The binder covered a surface formed mainly by the β-strands of a winged helix-turn-helix domain-containing protein from Nitrosomonadales, together with nearby loops and helix ends. It was a 94-residue minibinder, and each variant was built on the best design up to that point, called the template. All structures and effects described here were computed, and none came from binding measurements.

Target sequence: MEKIKPISQRLRLLELVRLQPFTTLDARRMGIMNPAQRISELCKQGHPIDTIKTWRTDERGHAHYVAMYVWNPQQKRQGELWN

Starting binder sequence: GSSDLGKYVTLYPYIDKNGDLDIIVQAEKNGEKIAIAEFDGDKLVPTPNSKLIKSKKLKRRIRRAARKVIKEYRKNYKKKEYQPPKPIEIPVNQ

Co-folded model of the target and the binder:
Amino acid sequence: MEKIKPISQRLRLLELVRLQPFTTLDARRMGIMNPAQRISELCKQGHPIDTIKTWRTDERGHAHYVAMYVWNPQQKRQGELWN
Amino acid sequence: GSSDLGKYVTLYPYIDKNGDLDIIVQAEKNGEKIAIAEFDGDKLVPTPNSKLIKSKKLKRRIRRAARKVIKEYRKNYKKKEYQPPKPIEIPVNQ
Repeated sequence: MEKIKPISQRLRLLELVRLQPFTTLDARRMGIMNPAQRISELCKQGHPIDTIKTWRTDERGHAHYVAMYVWNPQQKRQGELWN
Repeated sequence: GSSDLGKYVTLYPYIDKNGDLDIIVQAEKNGEKIAIAEFDGDKLVPTPNSKLIKSKKLKRRIRRAARKVIKEYRKNYKKKEYQPPKPIEIPVNQ
């Protein structure tokens, strides 16, 4: 795997989150060790990404309470119009 | 009841890497978005946070909304271009 710079990491996570939810565990398996910071940067760029805490079980059966990132294209419209 | 879940529960339908429909059920507690249940097909899979769903009426409304999404998926899943609906908000108290 070639060296992954933060810009490339942001682009990879942006592509992924538009396709499906993923957790911090999924990002680490891709070699992205600080996904929370990359997601924060993407959110500051205006991308509508929600962070949802959820339980995930690893391959050994151990449960982890992790961040899951999801694409929510209605994020601003729902919060601004119907609160 | 379910007063700890904020005003809305949100269903997030999506297509996983295998082409199967999944639904994440999200609530807000103490300013944090948490998953309180997930649907694997038409099966509601609880999480440790599912104990926060104390209202039978709320649980029925969640299942009803999920069934509508699942029914539409089953009618259309053979289409390569199928896209699940956008997130669905369900009032906690109604």

## Variant 1: position 38

Mutating binder glutamate 38 to arginine was predicted to be deleterious. In the template, this third-strand glutamate hydrogen-bonded to the target's Thr54 and formed a salt bridge with its Arg56. The variant could not be placed reliably on the target. A likely reason is that arginine put a positive charge beside Arg56, turning attraction into repulsion. The starting design remained the template.

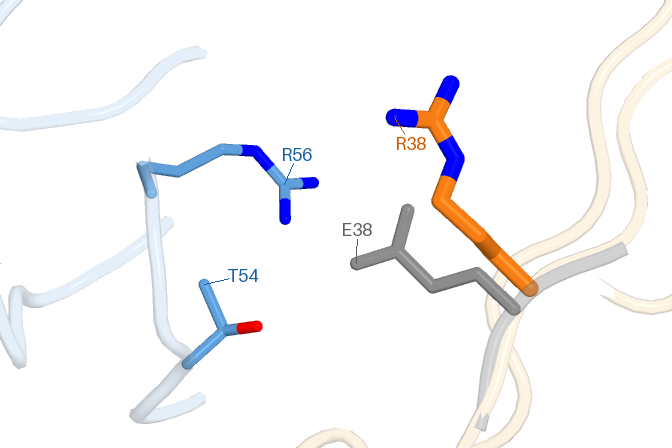
Glutamate 38 to arginine near Thr54 and Arg56, with the old side chain in gray, the new one in orange and target residues in blue. Dashes in these pictures mark polar contacts in a single prediction; the text goes by what most predictions agree on, which may be fewer bonds.

## Variant 2: positions 12, 15, 38 and 49

With tyrosine 12 to tryptophan, isoleucine 15 to leucine, glutamate 38 to alanine and asparagine 49 to serine, computed binding went down sharply. The binder's Tyr12, on the first strand, had hydrogen-bonded to target Asp50 and rested against Ile52, Val70 and Asn72. Its Ile15 and Asn49 had only grazed the target. No dependable complex emerged. Losing the tyrosine hydroxyl and the glutamate's charge were plausible causes, though their effects could not be separated.

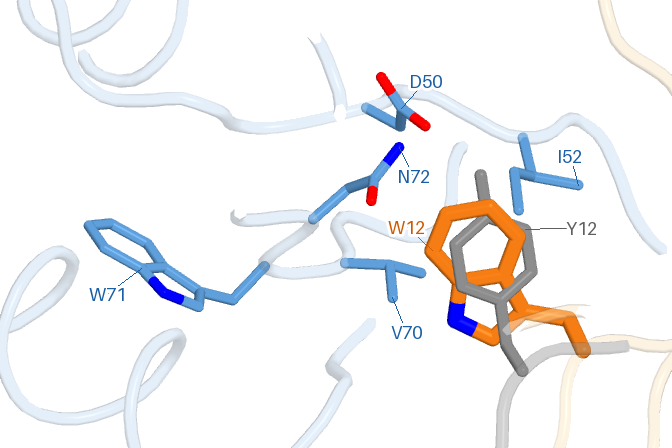
Tyrosine 12 to tryptophan among target Asp50, Ile52, Val70, Trp71 and Asn72.

## Variant 3: position 82

Changing tyrosine 82 to proline gave a better predicted binder, which became the template. Neither side chain at this loop position made lasting contact with the target. Elsewhere, binder Asn49 gained a hydrogen bond to target Tyr65, while binder Lys33 and Lys86 stopped packing against target Asp50 and Pro73, respectively. Proline restricts the backbone and may have steadied the loop, but the contacts gave no clear explanation.

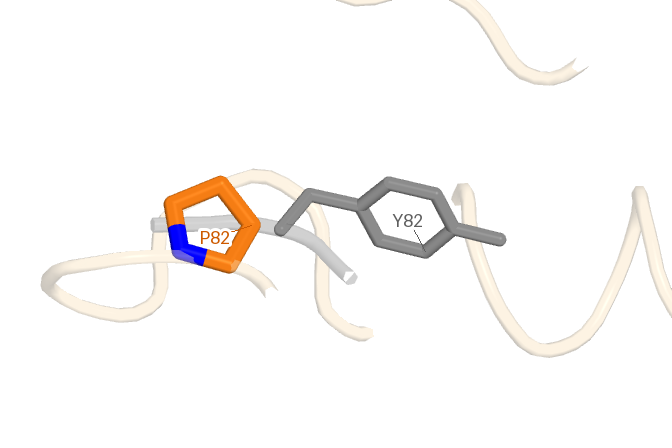
Tyrosine 82 to proline, with no target residue near enough to draw.

## Variant 4: position 48

The variant carrying proline 48 to tryptophan ranked far lower and was set aside. The loop proline had lain against the target's Trp55, whereas the new tryptophan found no stable partner. Binder Asn49 also lost its hydrogen bond to target Tyr65, although binder Tyr14 picked up target Gln20. The bulky indole perhaps could not fit where the small proline ring had sat.

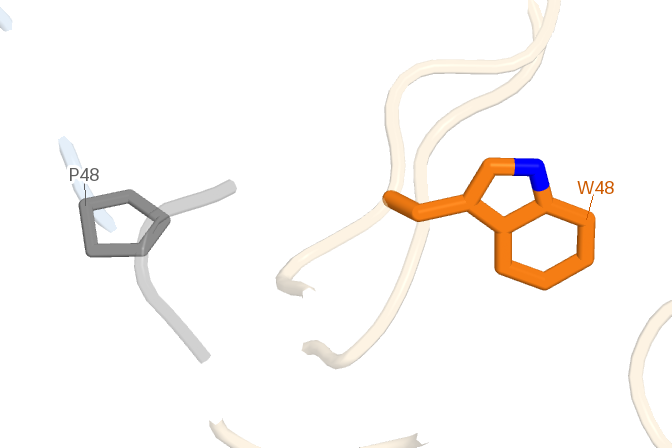
Proline 48 to tryptophan, with the old binder laid onto the new pose and no target residue close enough to draw.

## Variant 5: position 89

Glutamate 89 to lysine was predicted to be neutral. Neither residue engaged the target steadily from this fifth-strand position, which probably explains why reversing the charge mattered so little. The template kept its glutamate.

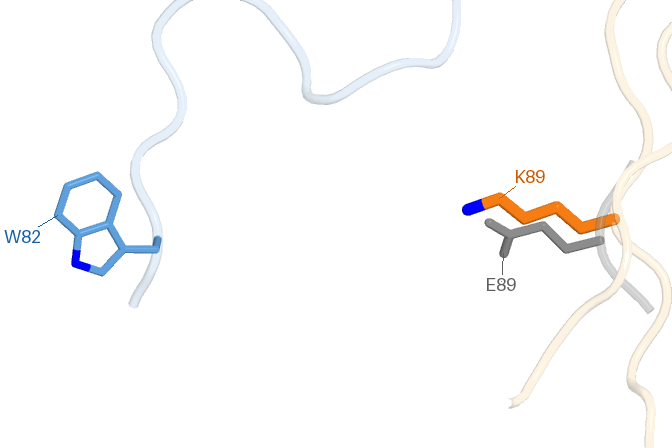
Glutamate 89 to lysine, shown with target Trp82.

## Variant 6: positions 34, 48 and 89

Combining isoleucine 34 to leucine, proline 48 to lysine and glutamate 89 to lysine scored below the template. On the binder's third strand, Leu34 packed against target Lys53, which isoleucine had only brushed. Lys48 maintained the contact with target Trp55, and Lys89 stayed unengaged. However, binder Ala35 lost its packing on target Thr54, and binder Asn49 its hydrogen bond to target Tyr65. These losses may have outweighed the gain, but could not be traced to one mutation. The set was dropped.

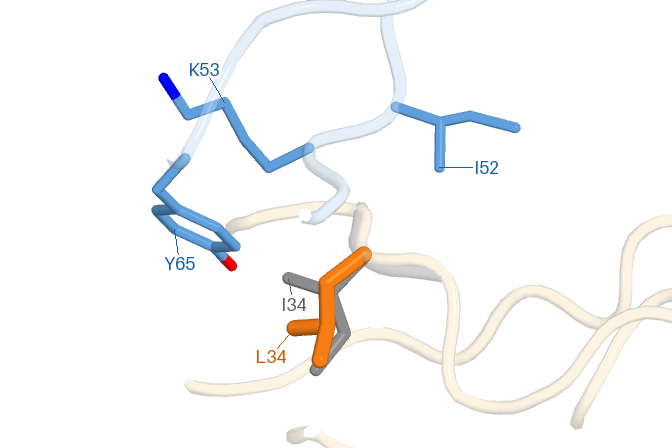
Isoleucine 34 to leucine beside target Ile52, Lys53 and Tyr65.

## Variant 7: positions 24, 33 and 35

Isoleucine 24 to leucine, lysine 33 to glutamate and alanine 35 to valine together made a much poorer predicted binder. In the template, binder Ile24 reached from the second strand to target Pro21 and Met68. Binder Lys33 and Ala35 both made backbone hydrogen bonds with target Lys53, pairing the two proteins' strands, and Lys33 also formed a salt bridge with target Asp50. The variant's placement was uncertain. Glutamate may have repelled Asp50, and the branched valine may have crowded the paired strands.

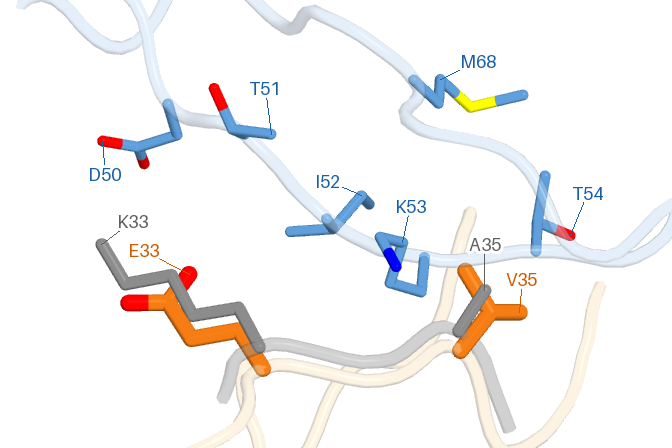
Lysine 33 to glutamate and alanine 35 to valine along target Asp50 to Thr54, with Met68 also drawn.

## Variant 8: position 87

Computed binding was essentially unchanged by proline 87 to leucine. On the fifth strand, packing against target Gln74 gave way to a backbone hydrogen bond with the same residue. Binder Tyr8 gained contact with target Trp82, while binder Lys86 let go of Gln74. The exchanges appeared to cancel out, and the mutation was not kept.

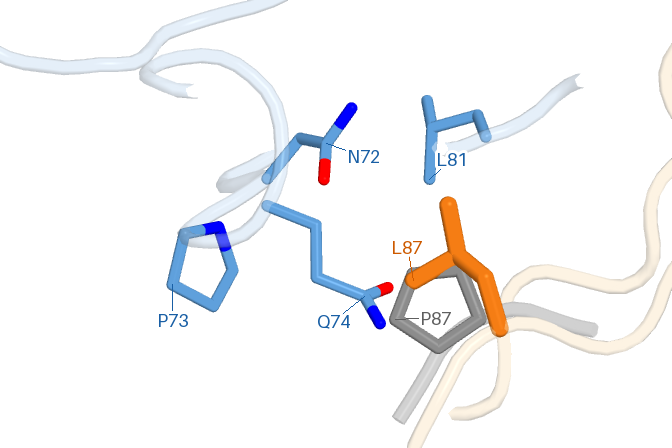
Proline 87 to leucine near target Asn72, Pro73, Gln74 and Leu81.

## Variant 9: positions 14, 34, 87 and 89

A variant with tyrosine 14 to tryptophan, isoleucine 34 to leucine, proline 87 to valine and glutamate 89 to lysine scored above the template and replaced it. Binder Trp14, on the first strand, lay against target Pro21 as tyrosine had, offering a broader ring. Leu34 again packed on target Lys53. Val87 touched target Asn72 and made a backbone hydrogen bond to Gln74, while Lys89 just reached target Leu81.

Binder Tyr12 and Lys33 gained packing on target Asp50, though Lys33 lost its salt bridge there, and binder Ile24 and Lys86 lost target Pro21 and Gln74, respectively. Better nonpolar packing may have helped, but no single mutation could be credited.

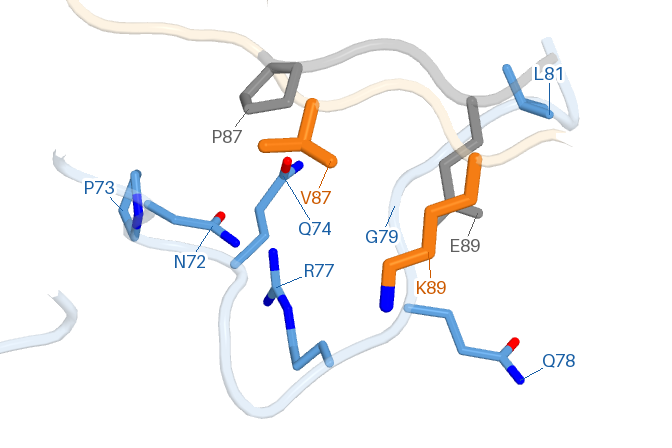
Proline 87 to valine and glutamate 89 to lysine near target Asn72, Gln74, Gln78 and Leu81.

## Variant 10: positions 14, 24, 35 and 48

Tryptophan 14 to valine, isoleucine 24 to phenylalanine, alanine 35 to aspartate and proline 48 to tyrosine were jointly predicted to be strongly deleterious. The original residues had all packed on the target: Trp14 on its Pro21, Ile24 on its Ile52 and Met68, Ala35 on its Thr54, and Pro48 on its Trp55. No trustworthy binding arrangement was found. Removing one ring, adding bulk at two sites and placing a charge at the strand pairing could each have contributed.

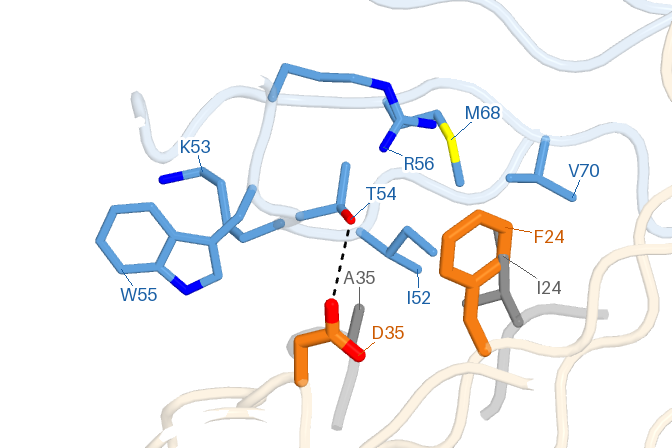
Alanine 35 to aspartate and isoleucine 24 to phenylalanine facing target Ile52, Lys53, Thr54, Met68 and Val70.

## Variant 11: position 25

After valine 25 was changed to glycine, the design ranked far lower. Neither residue had a steady contact with the target. Binder Lys33 regained its salt bridge to target Asp50 and binder Val87 left target Asn72, changes that hardly explained so large a drop. Valine suits β-strands and glycine loosens them, so the mutation probably weakened the binder's second strand. Valine was retained.

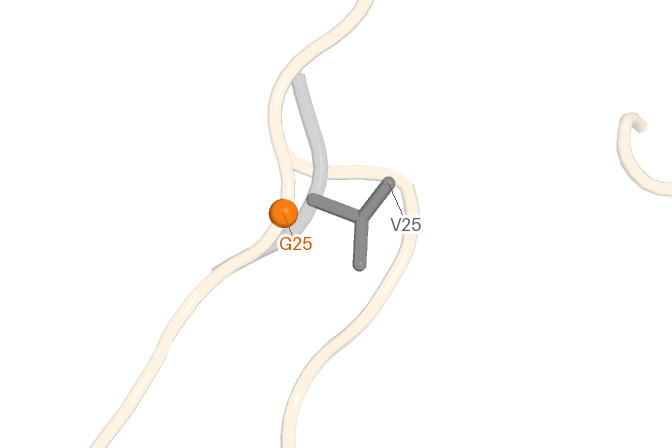
Valine 25 to glycine, with no target residue within drawing range.

## Variant 12: position 84

Proline 84 to isoleucine sent computed binding down. The loop proline had lightly touched target Arg18 and Trp71, and isoleucine held no contact. Binder Ile24 recovered target Pro21, but binder Val87 lost target Asn72. The proline may have mattered more for shaping the loop than for its own contacts, and it stayed in the template.

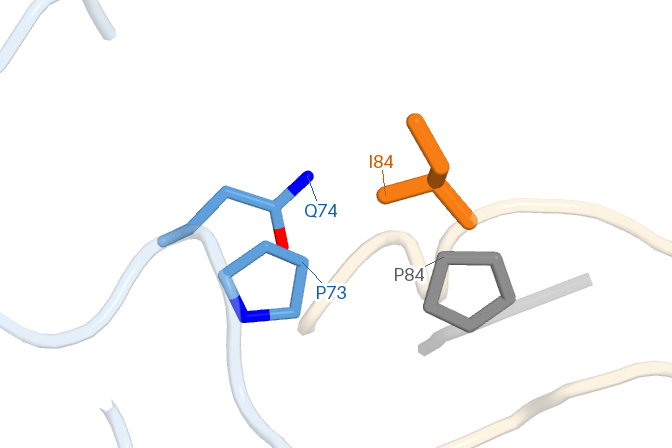
Proline 84 to isoleucine with target Pro73 and Gln74, the old binder being laid onto the new pose.

## Variant 13: position 34

Replacing leucine 34 with tryptophan produced a much poorer predicted binder. The larger ring kept target Lys53 and added Tyr65. Binder Glu32 traded packing on Lys53 for a salt bridge, and binder Ile24 and Lys68 reached target Pro21 and Trp82, respectively. Meanwhile, binder Tyr12 and Lys33 both lost their packing on target Asp50. The extra bulk may have disturbed the fit along the paired strands despite the new contacts, and leucine was kept.

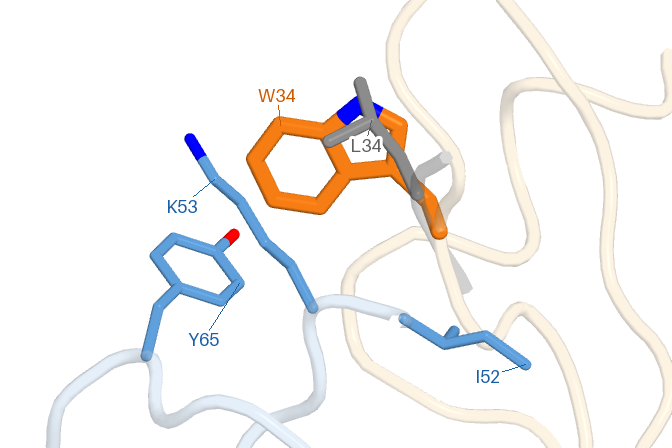
Leucine 34 to tryptophan beside target Ile52, Lys53 and Tyr65.

## Variant 14: positions 13, 22 and 48

The combination of proline 13 to tyrosine, aspartate 22 to glutamate and proline 48 to lysine was predicted to be beneficial and became the template. Binder positions 13 and 22, on the first and second strands, had no lasting target contact before or after. Lys48 packed on target Trp55, as proline had. Binder Ile24, Asn49 and Val87 lost their respective contacts with target Met68, Tyr65 and Asn72.

The contacts therefore did not explain the gain. Tyrosine and glutamate generally suit strands better than proline and aspartate, so the binder's own sheet may have benefited. Lys48 had also appeared in the lower-ranking variant 6, leaving its contribution uncertain.

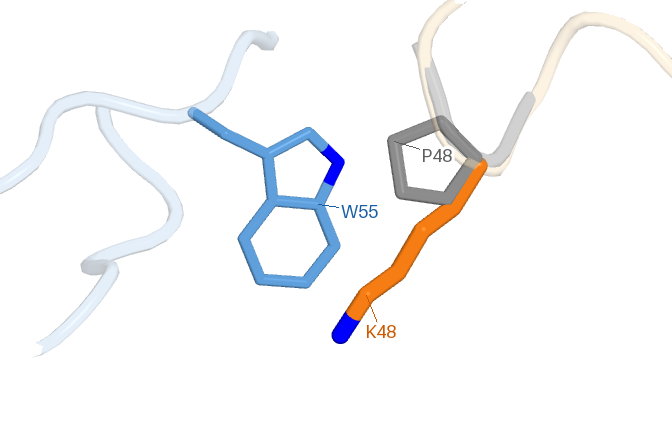
Proline 48 to lysine next to target Trp55.

## Variant 15: positions 35, 38 and 85

Alanine 35 to methionine, glutamate 38 to threonine and proline 85 to valine ranked lower as a set and were not adopted. Binder Met35 preserved the strand pairing and extended its packing to target Ile52 and Met68. Val85 kept the loop's contacts with target Pro21 and Val70, but Thr38 lost both the hydrogen bond to target Thr54 and the salt bridge to Arg56. Binder Ile24 and Lys48 also left target Ile52 and Trp55, while binder Tyr12 gained target Asn72. Added nonpolar contact apparently failed to offset the losses.

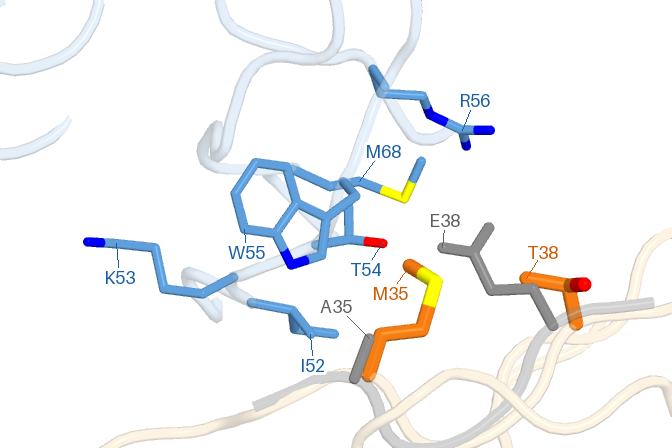
Alanine 35 to methionine and glutamate 38 to threonine along target Ile52 to Arg56, with Met68 also drawn.

## Variant 16: position 35

On its own, alanine 35 to leucine scored below the template. Leucine kept the backbone pairing with target Lys53 and added packing on Ile52, but the binder shifted. Its Tyr12, Trp14 and Ile24 gained target Asn72, Gln20 and Val70, respectively. In exchange, binder Ile24 lost target Ile52, Leu34 lost target Lys53, and Glu38 lost its hydrogen bond to target Thr54. This suggested too little room for a larger side chain, in keeping with the valine, aspartate and methionine variants. Alanine stayed.

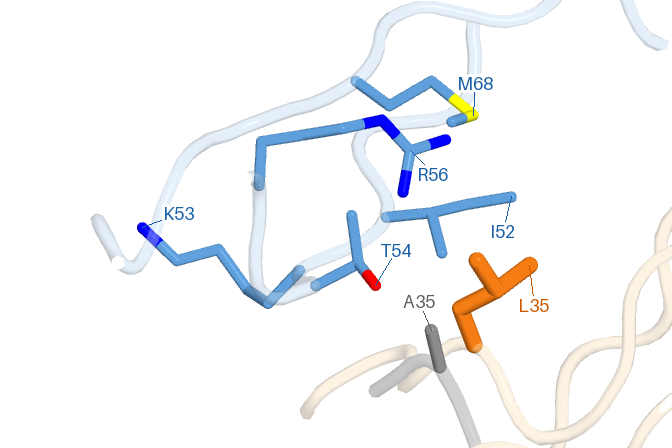
Alanine 35 to leucine near target Ile52, Lys53, Thr54, Arg56 and Met68.

## Variant 17: positions 12, 34, 82 and 89

With tyrosine 12 to threonine, leucine 34 to arginine, proline 82 to arginine and lysine 89 to alanine, computed binding went down. Binder Thr12 kept target Val70 but lost Ile52 and the hydrogen bond to Asp50, and Arg34 only skimmed target Lys53 and Tyr65. Binder Arg82 gained packing on target Leu19 and a hydrogen bond to Gln20, and Ala89 met target Gln78. A few contacts formed elsewhere, but binder Pro85 came away from target Pro21 and Val70. Gains at the margins seemingly did not repay losses at the center.

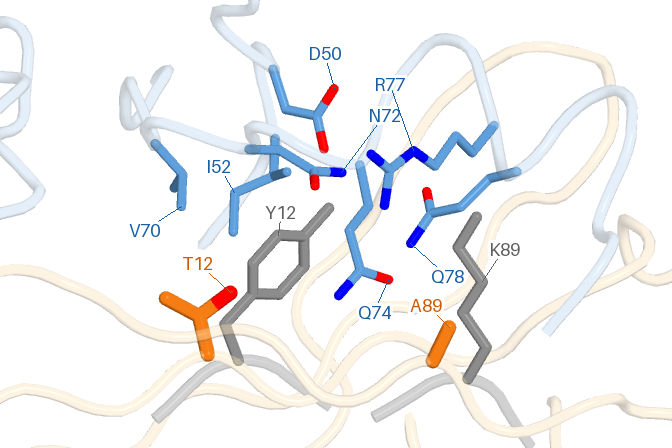
Tyrosine 12 to threonine and lysine 89 to alanine, with target Asp50, Ile52, Val70, Gln74 and Gln78.

## The final design

Variant 14 was the best design overall, ranking far above the start with a confidently predicted interface. It carried the mutations of variants 3, 9 and 14: Tyr13, Trp14, Glu22, Leu34, Lys48, Pro82, Val87 and Lys89.

Final binder sequence: GSSDLGKYVTLYYWIDKNGDLEIIVQAEKNGEKLAIAEFDGDKLVPTKNSKLIKSKKLKRRIRRAARKVIKEYRKNYKKKEPQPPKVIKIPVNQ

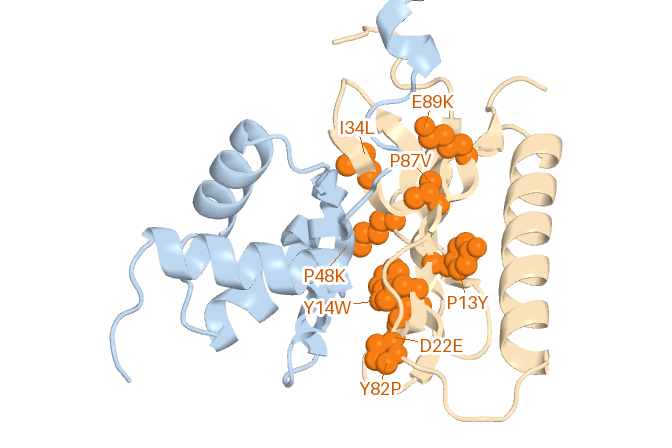
The final complex, with the target in pale blue, the binder in pale orange and side chains that differ from the start as orange spheres.

## What the predictions favored

The predictions favored a binder strand paired with target Lys53 through the backbones of binder residues 33 and 35. Along that strand, they preferred lysine at 33 near target Asp50, a medium aliphatic side chain at 34, a small alanine at 35, and glutamate at 38 facing target Thr54 and Arg56. Around it, binder Tyr12 supplied a ring and a hydroxyl for target Asp50, Ile52 and Val70, and Ile24 covered Ile52. An aromatic residue at binder position 14 and Pro85 met target Pro21, while proline or lysine at binder position 48 lay against target Trp55. The preferences at 12, 14, 24, 33 and 85 rested on contacts and combined mutations alone.

Away from the main contacts, the predictions favored valine at binder position 25 and prolines at 82 and 84, probably for holding the binder's shape. The changes to avoid were a positive charge at 38, larger side chains at 35, tryptophan at 34 or 48, and glycine within the second strand.